Interviewer: The target is a PH (Pleckstrin Homology) domain-containing protein from Kutzneria.

Its sequence is: MRGIHERLLTETLVPELAPGERLELLGQASVSTTSMREQIGIAVATAVLTGGMMAGTVAPSTIYLALTDHRLLLVQPGVTLRRSKVIASIPRRLIMLSGLKRGPLKVRFKLAVDGEPLVINVAFIFAKADGMRFAEALAG

The starting binder is: MTALERYAERVSKLYQQLPDGEGEDLMFRASDIEDDDDATDDEKVERLPVVYREAARRLREAAQ

Predicted complex (target, then binder):
Amino acid sequence: MRGIHERLLTETLVPELAPGERLELLGQASVSTTSMREQIGIAVATAVLTGGMMAGTVAPSTIYLALTDHRLLLVQPGVTLRRSKVIASIPRRLIMLSGLKRGPLKVRFKLAVDGEPLVINVAFIFAKADGMRFAEALAG
Amino acid sequence: MTALERYAERVSKLYQQLPDGEGEDLMFRASDIEDDDDATDDEKVERLPVVYREAARRLREAAQ
Repeated sequence: MRGIHERLLTETLVPELAPGERLELLGQASVSTTSMREQIGIAVATAVLTGGMMAGTVAPSTIYLALTDHRLLLVQPGVTLRRSKVIASIPRRLIMLSGLKRGPLKVRFKLAVDGEPLVINVAFIFAKADGMRFAEALAG
Repeated sequence: MTALERYAERVSKLYQQLPDGEGEDLMFRASDIEDDDDATDDEKVERLPVVYREAARRLREAAQ
């Protein structure tokens, strides 16, 4: 994540945070979702990226990820960083990381959400250090 | 470190110098190269220079 992007994205996210909630990591990743059902349950605010409420895999898109001490935020980039929108909020305790692979160009892994028929496929392309930071934080 | 890993690091370092919000197409192109299970590491190394050269071209243009 480039420094000016990090500052502006942080400013956009502060109003979404609860009192005392701390932002731990910011990153940008290619994300797709695989849903085993057409509807997402109550435990996840929304895990379906634009265009898909159906079972199956939604095509990858580049989004921002924000990890706090309580949850993972999926943030849809806007035309400017200030117009970016949180499109999913996933309690950190419900996230189960699997399939970590460190390739020559990218780091990728899968996130399952306990109680939801949903897998989030994440790839940090040209950003392997950020990918490892997210993977380590979400695994532990 | 393999030759593929060394060249991938060079491409990544160059990509990171592009202006903010630029080069998403190069990122996905490189990802597709890595994901090609029918290609050998040598074939992937032969394909990465295209991504490198385009990133370098964009950087030269941005500096003008």

Designer: Every structure and outcome here comes from computed predictions, not from measurements.

Interviewer: The first step is G21S/A30M. How does it fare?

Designer: Predicted affinity is far lower than for the starting binder. Binder G21, in a loop, only grazes target R2 and H5, while A30 in helix 2 rests against target F126. The variant has no reliable bound model. Methionine may crowd F126, or the loop may need glycine's flexibility, but this pair cannot separate the two.

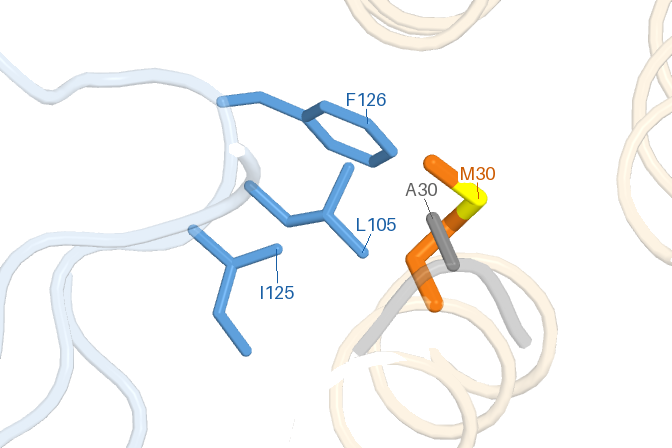
A30M near target L105, I125 and F126, with the old side chain gray, the new one orange and target residues blue. In every panel, a dashed line is a polar contact in that particular model; the discussion ignores those that don't recur across predictions.

Interviewer: What about E34W, in helix 2?

Designer: That is a large predicted loss. Binder E34 lies along target residues G103 to K106 and hydrogen-bonds to the backbone of L105 and K106. With tryptophan, the binder cannot be placed with confidence. A bulky ring probably cannot replace a carboxylate that accepts backbone hydrogen bonds.

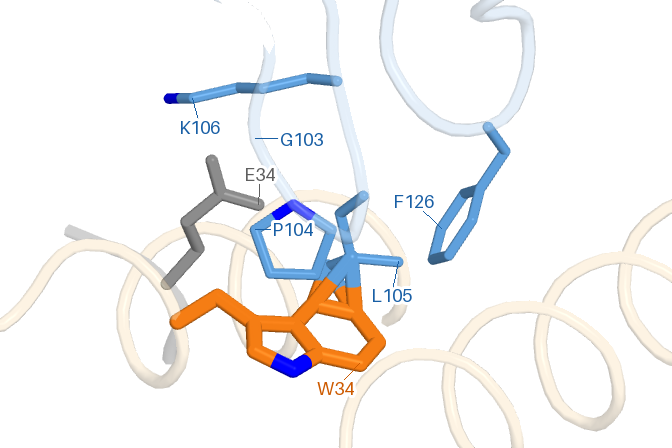
E34W beside target G103, P104, L105 and K106.

Interviewer: And S12I, in helix 1?

Designer: It comes out ahead in the prediction and becomes the parent sequence, on which further mutations are made. Serine touches target F126 and hydrogen-bonds to its backbone; isoleucine gives up that bond but packs against both target L105 and F126. Binder Q16 also trades its bond to the F126 backbone for a backbone hydrogen bond to target R2. Better coverage of hydrophobic side chains plausibly explains the gain.

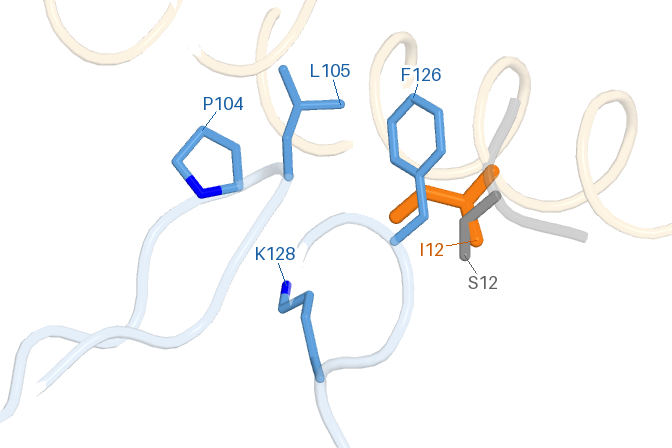
S12I with target P104, L105, F126 and K128.

Interviewer: What does E5D do?

Designer: Predicted affinity is about the same, so the parent sequence stays. Either acid at this helix 1 position only brushes target P104, and shortening it while keeping the charge seems to matter little.

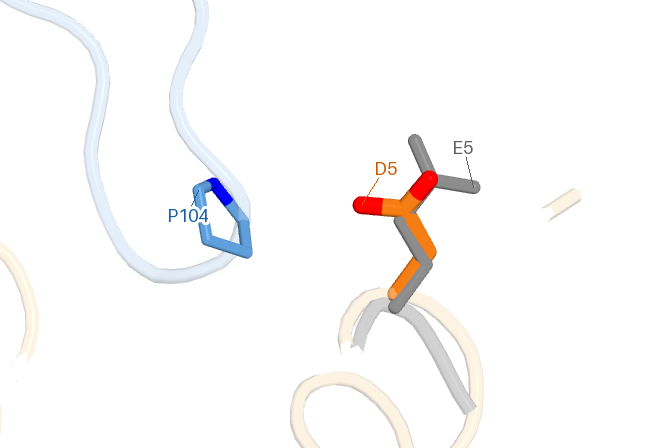
E5D next to target P104.

Interviewer: How does I12Q/L18D/A30V compare?

Designer: It scores far below the parent sequence. Binder Q12 still touches target F126 but not L105, loop residue D18 lacks leucine's backbone bond to target R2, and V30 meets L105 instead of F126. Binder A8 also loses target P104, while Q16's bond and D20's packing with R2 disappear. The interface seems to shift broadly, and no single mutation can be blamed.

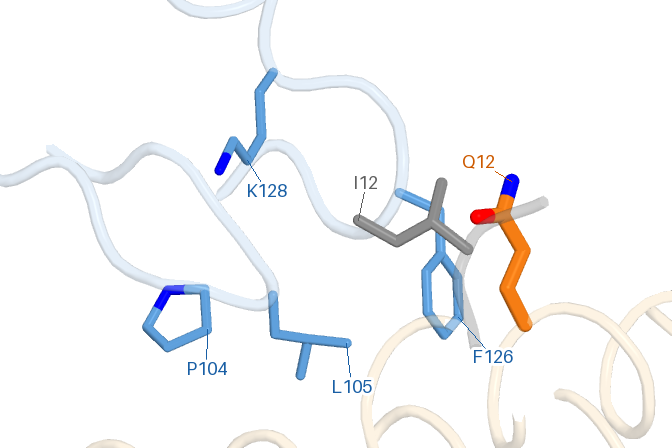
I12Q with target P104, L105, F126 and K128.

Interviewer: What happens with D20Q/A30V/E34M?

Designer: The predicted loss is large, and no dependable complex emerges. In the parent sequence, loop residue D20 forms a salt bridge with target R2 and a hydrogen bond with target H5. Glutamine removes that charge, valine adds bulk beside target F126, and methionine lacks the oxygens E34 offers the target L105 backbone. Any of these could contribute.

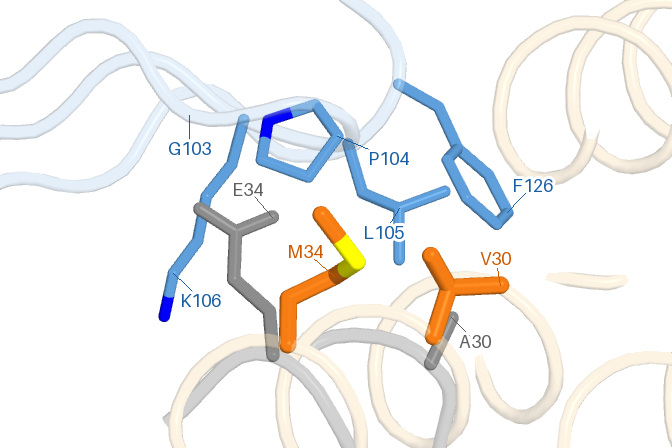
E34M and A30V laid onto the earlier design's pose, near target G103 to K106 and F126.

Interviewer: And A30M alone?

Designer: It falls far behind in the prediction, with no trustworthy placement on the target. This time the mutation is isolated. Alanine's methyl group sits against target F126, and I infer that there is too little room for a long side chain.

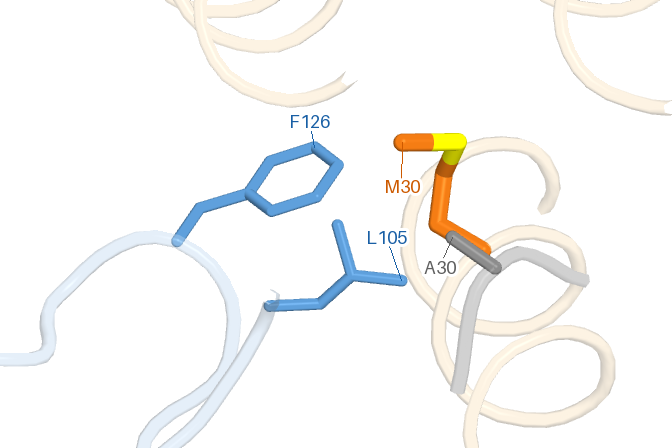
A30M beside target L105 and F126.

Interviewer: What comes of M27K, in helix 2?

Designer: Predicted affinity is higher, and K27 joins I12 in the parent sequence. Like methionine, lysine lies against target I125 and F126. Its carbon chain may preserve the packing while its charged tip reaches water, but the unchanged contacts do not explain the improvement.

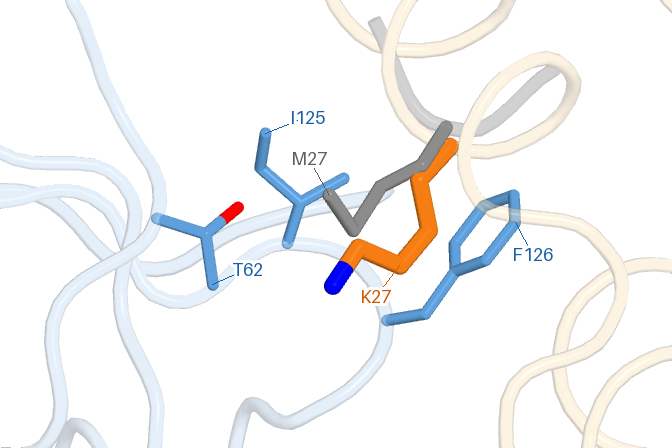
M27K with target T62, I125 and F126.

Interviewer: How about A8I/Q16W/E34N?

Designer: This step brings a large predicted loss. In helix 1, I8 keeps alanine's contacts with target P104 and L105, while W16 packs against target R2 and bonds to the F126 backbone. Binder N34 touches only L105, without glutamate's backbone bond, and binder L4 and L48 lose hold of P104 and L105, respectively. Asparagine may be too short, though the two bulkier residues could also displace the binder.

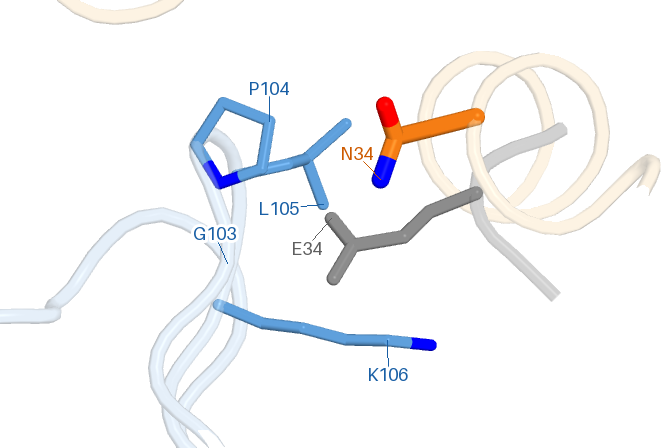
E34N beside target G103, P104, L105 and K106.

Interviewer: And A8I/K27E?

Designer: Predicted affinity drops sharply, and the binding geometry is uncertain. Isoleucine could crowd target P104 and L105, where alanine fits. Glutamate reverses the charge beside target I125 and F126, on an already acidic binder helix. Both steps containing A8I fare poorly, but neither tests it alone.

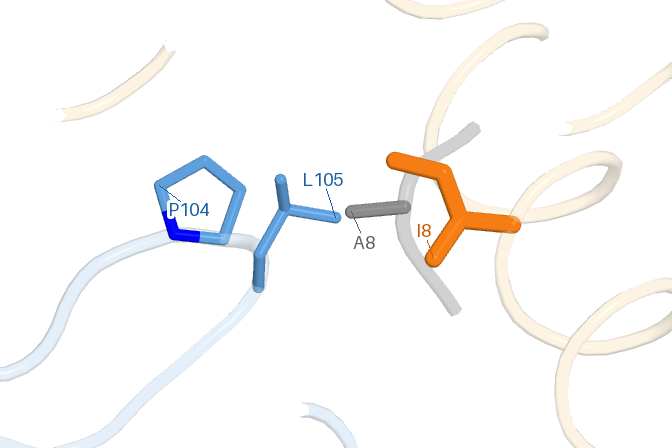
A8I next to target P104 and L105.

Interviewer: What does L26F/D35N do in helix 2?

Designer: It comes out far behind in the prediction. Binder position 26 hardly reaches target F126 with either side chain. Binder D35 forms salt bridges with target K106 and R108, which become neutral asparagine's hydrogen bonds, and binder Q16 loses its bond to target R2. Lost charge pairing is a likely cause, although L26F may contribute.

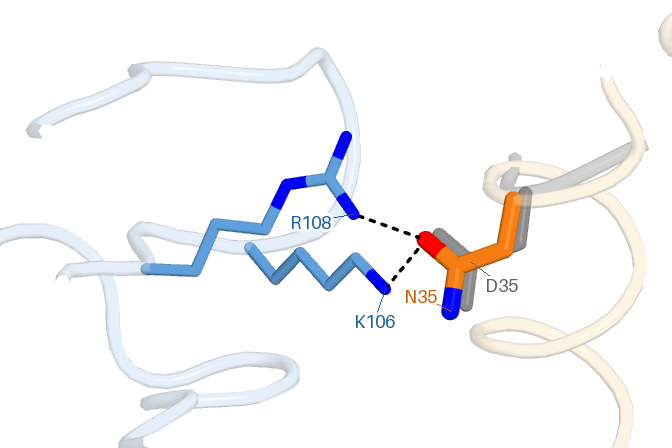
D35N with target K106 and R108.

Interviewer: What about L4E, early in helix 1?

Designer: Predicted affinity is much lower. Glutamate still contacts target P104, and binder E5 now does too, but binder L48 in helix 3 loses target L105. A proline ring probably suits nonpolar leucine better than a charged group, so keeping a contact need not preserve its value.

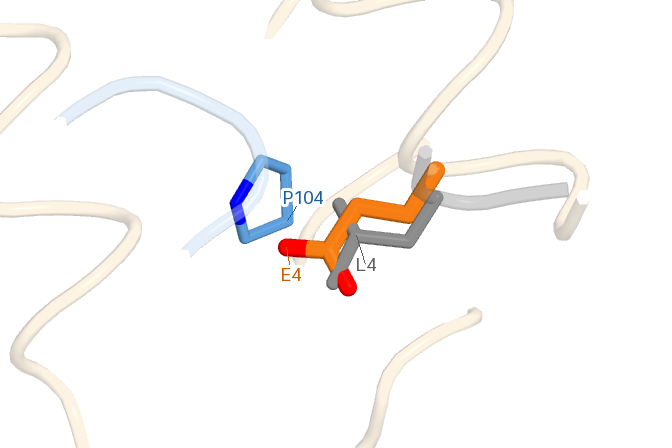
L4E next to target P104.

Interviewer: How does Y15L fare?

Designer: It scores far below the parent sequence. Binder Y15, in helix 1, packs against target F126, and with leucine there is no convincing bound arrangement. Hydrophobicity alone appears insufficient; tyrosine's reach or flat aromatic ring may be needed.

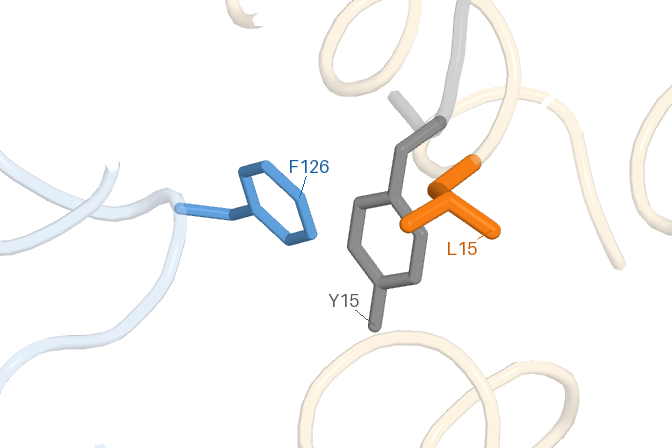
Y15L beside target F126.

Interviewer: And L4P/A30G/D35V?

Designer: The result is a large predicted loss, with the binder's position unresolved. These mutations replace the leucine against target P104, remove the methyl against target F126 and erase the charge facing target K106 and R108. All the new residues also tend to favor helices less, so the cause cannot be narrowed down.

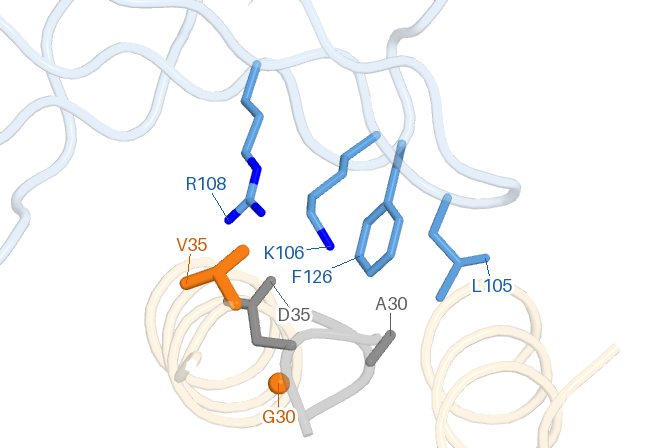
D35V and A30G with target L105, K106, R108 and F126.

Interviewer: What happens with E5D/A8G/P49R?

Designer: It gives a predicted gain, and all three mutations enter the parent sequence. Binder D5 still only skims target P104, G8 has less contact with target P104 and L105 than alanine, and position 49 in helix 3 has no lasting target contact before or after. The contacts do not account for the gain. E5D alone is neutral in the earlier step; glycine might ease crowding, or replacing proline might steady helix 3.

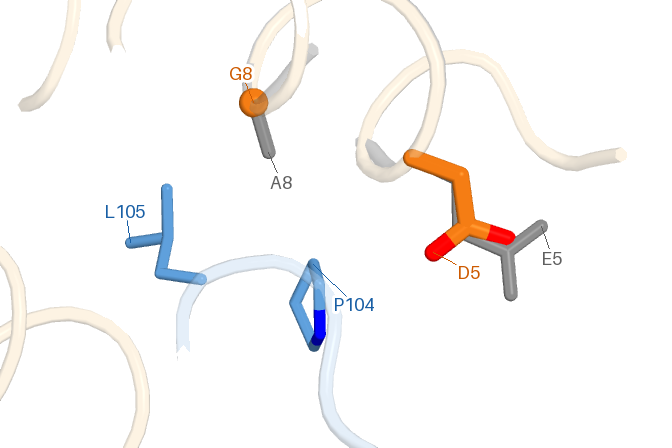
A8G and E5D near target P104 and L105.

Interviewer: What does E9D change?

Designer: The prediction is essentially level, and the mutation is not kept. Binder E9, in helix 1, has no consistent target partner, and aspartate only just reaches target K128, apparently too loosely to matter.

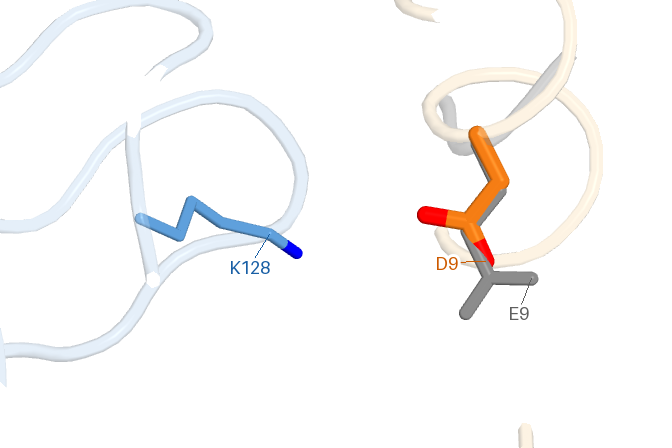
E9D near target K128.

Interviewer: How does M1Q/K27R compare?

Designer: It scores above the parent sequence, and both mutations are kept. Binder position 1 makes no steady target contact either way. R27 retains the packing against target I125 and F126 and adds a hydrogen bond to target T62, while binder F28 gains contact with target S61. Arginine's longer reach is a plausible explanation, though its effect is not separated from M1Q.

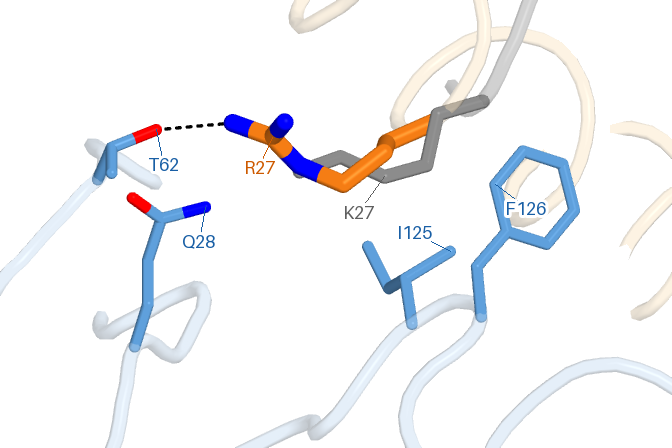
K27R with target Q28, T62, I125 and F126.

Interviewer: Which design is best overall?

Designer: The one carrying M1Q/E5D/A8G/S12I/M27R/P49R. Its predicted affinity is far higher than the starting binder's, and its interface is modelled with confidence.

Its sequence is: QTALDRYGERVIKLYQQLPDGEGEDLRFRASDIEDDDDATDDEKVERLRVVYREAARRLREAAQ

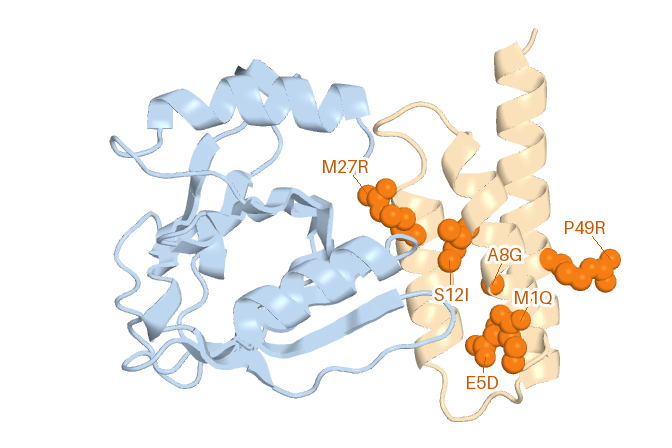
The final complex, with the target pale blue, the binder pale orange and side chains that differ from the start as orange spheres.

Interviewer: So what does this target want from a binder?

Designer: The predictions favor a close, largely nonpolar fit around target F126, built from binder V11, a hydrophobic I12, an aromatic Y15 and a small A30. Position 27 does best with a long, positively charged side chain, which can lie across target I125 and F126 and, as arginine, reach T62. Nearby, binder F28 covers target S30, S61 and I125, while leucines at binder positions 4 and 48 meet target P104 and L105.

Around that core, the favored designs keep their acids: binder E34 bonds to the target backbone at L105 and K106, D35 pairs with target K106 and R108, D20 pairs with target R2, and E24 bonds to target T62.

Single mutations argue against methionine at binder position 30, tryptophan at 34, leucine at 15 and glutamate at 4. The predictions also disfavor enlarging position 8, making 27 acidic, or neutralizing 20 or 35, though that evidence comes only from combined mutations.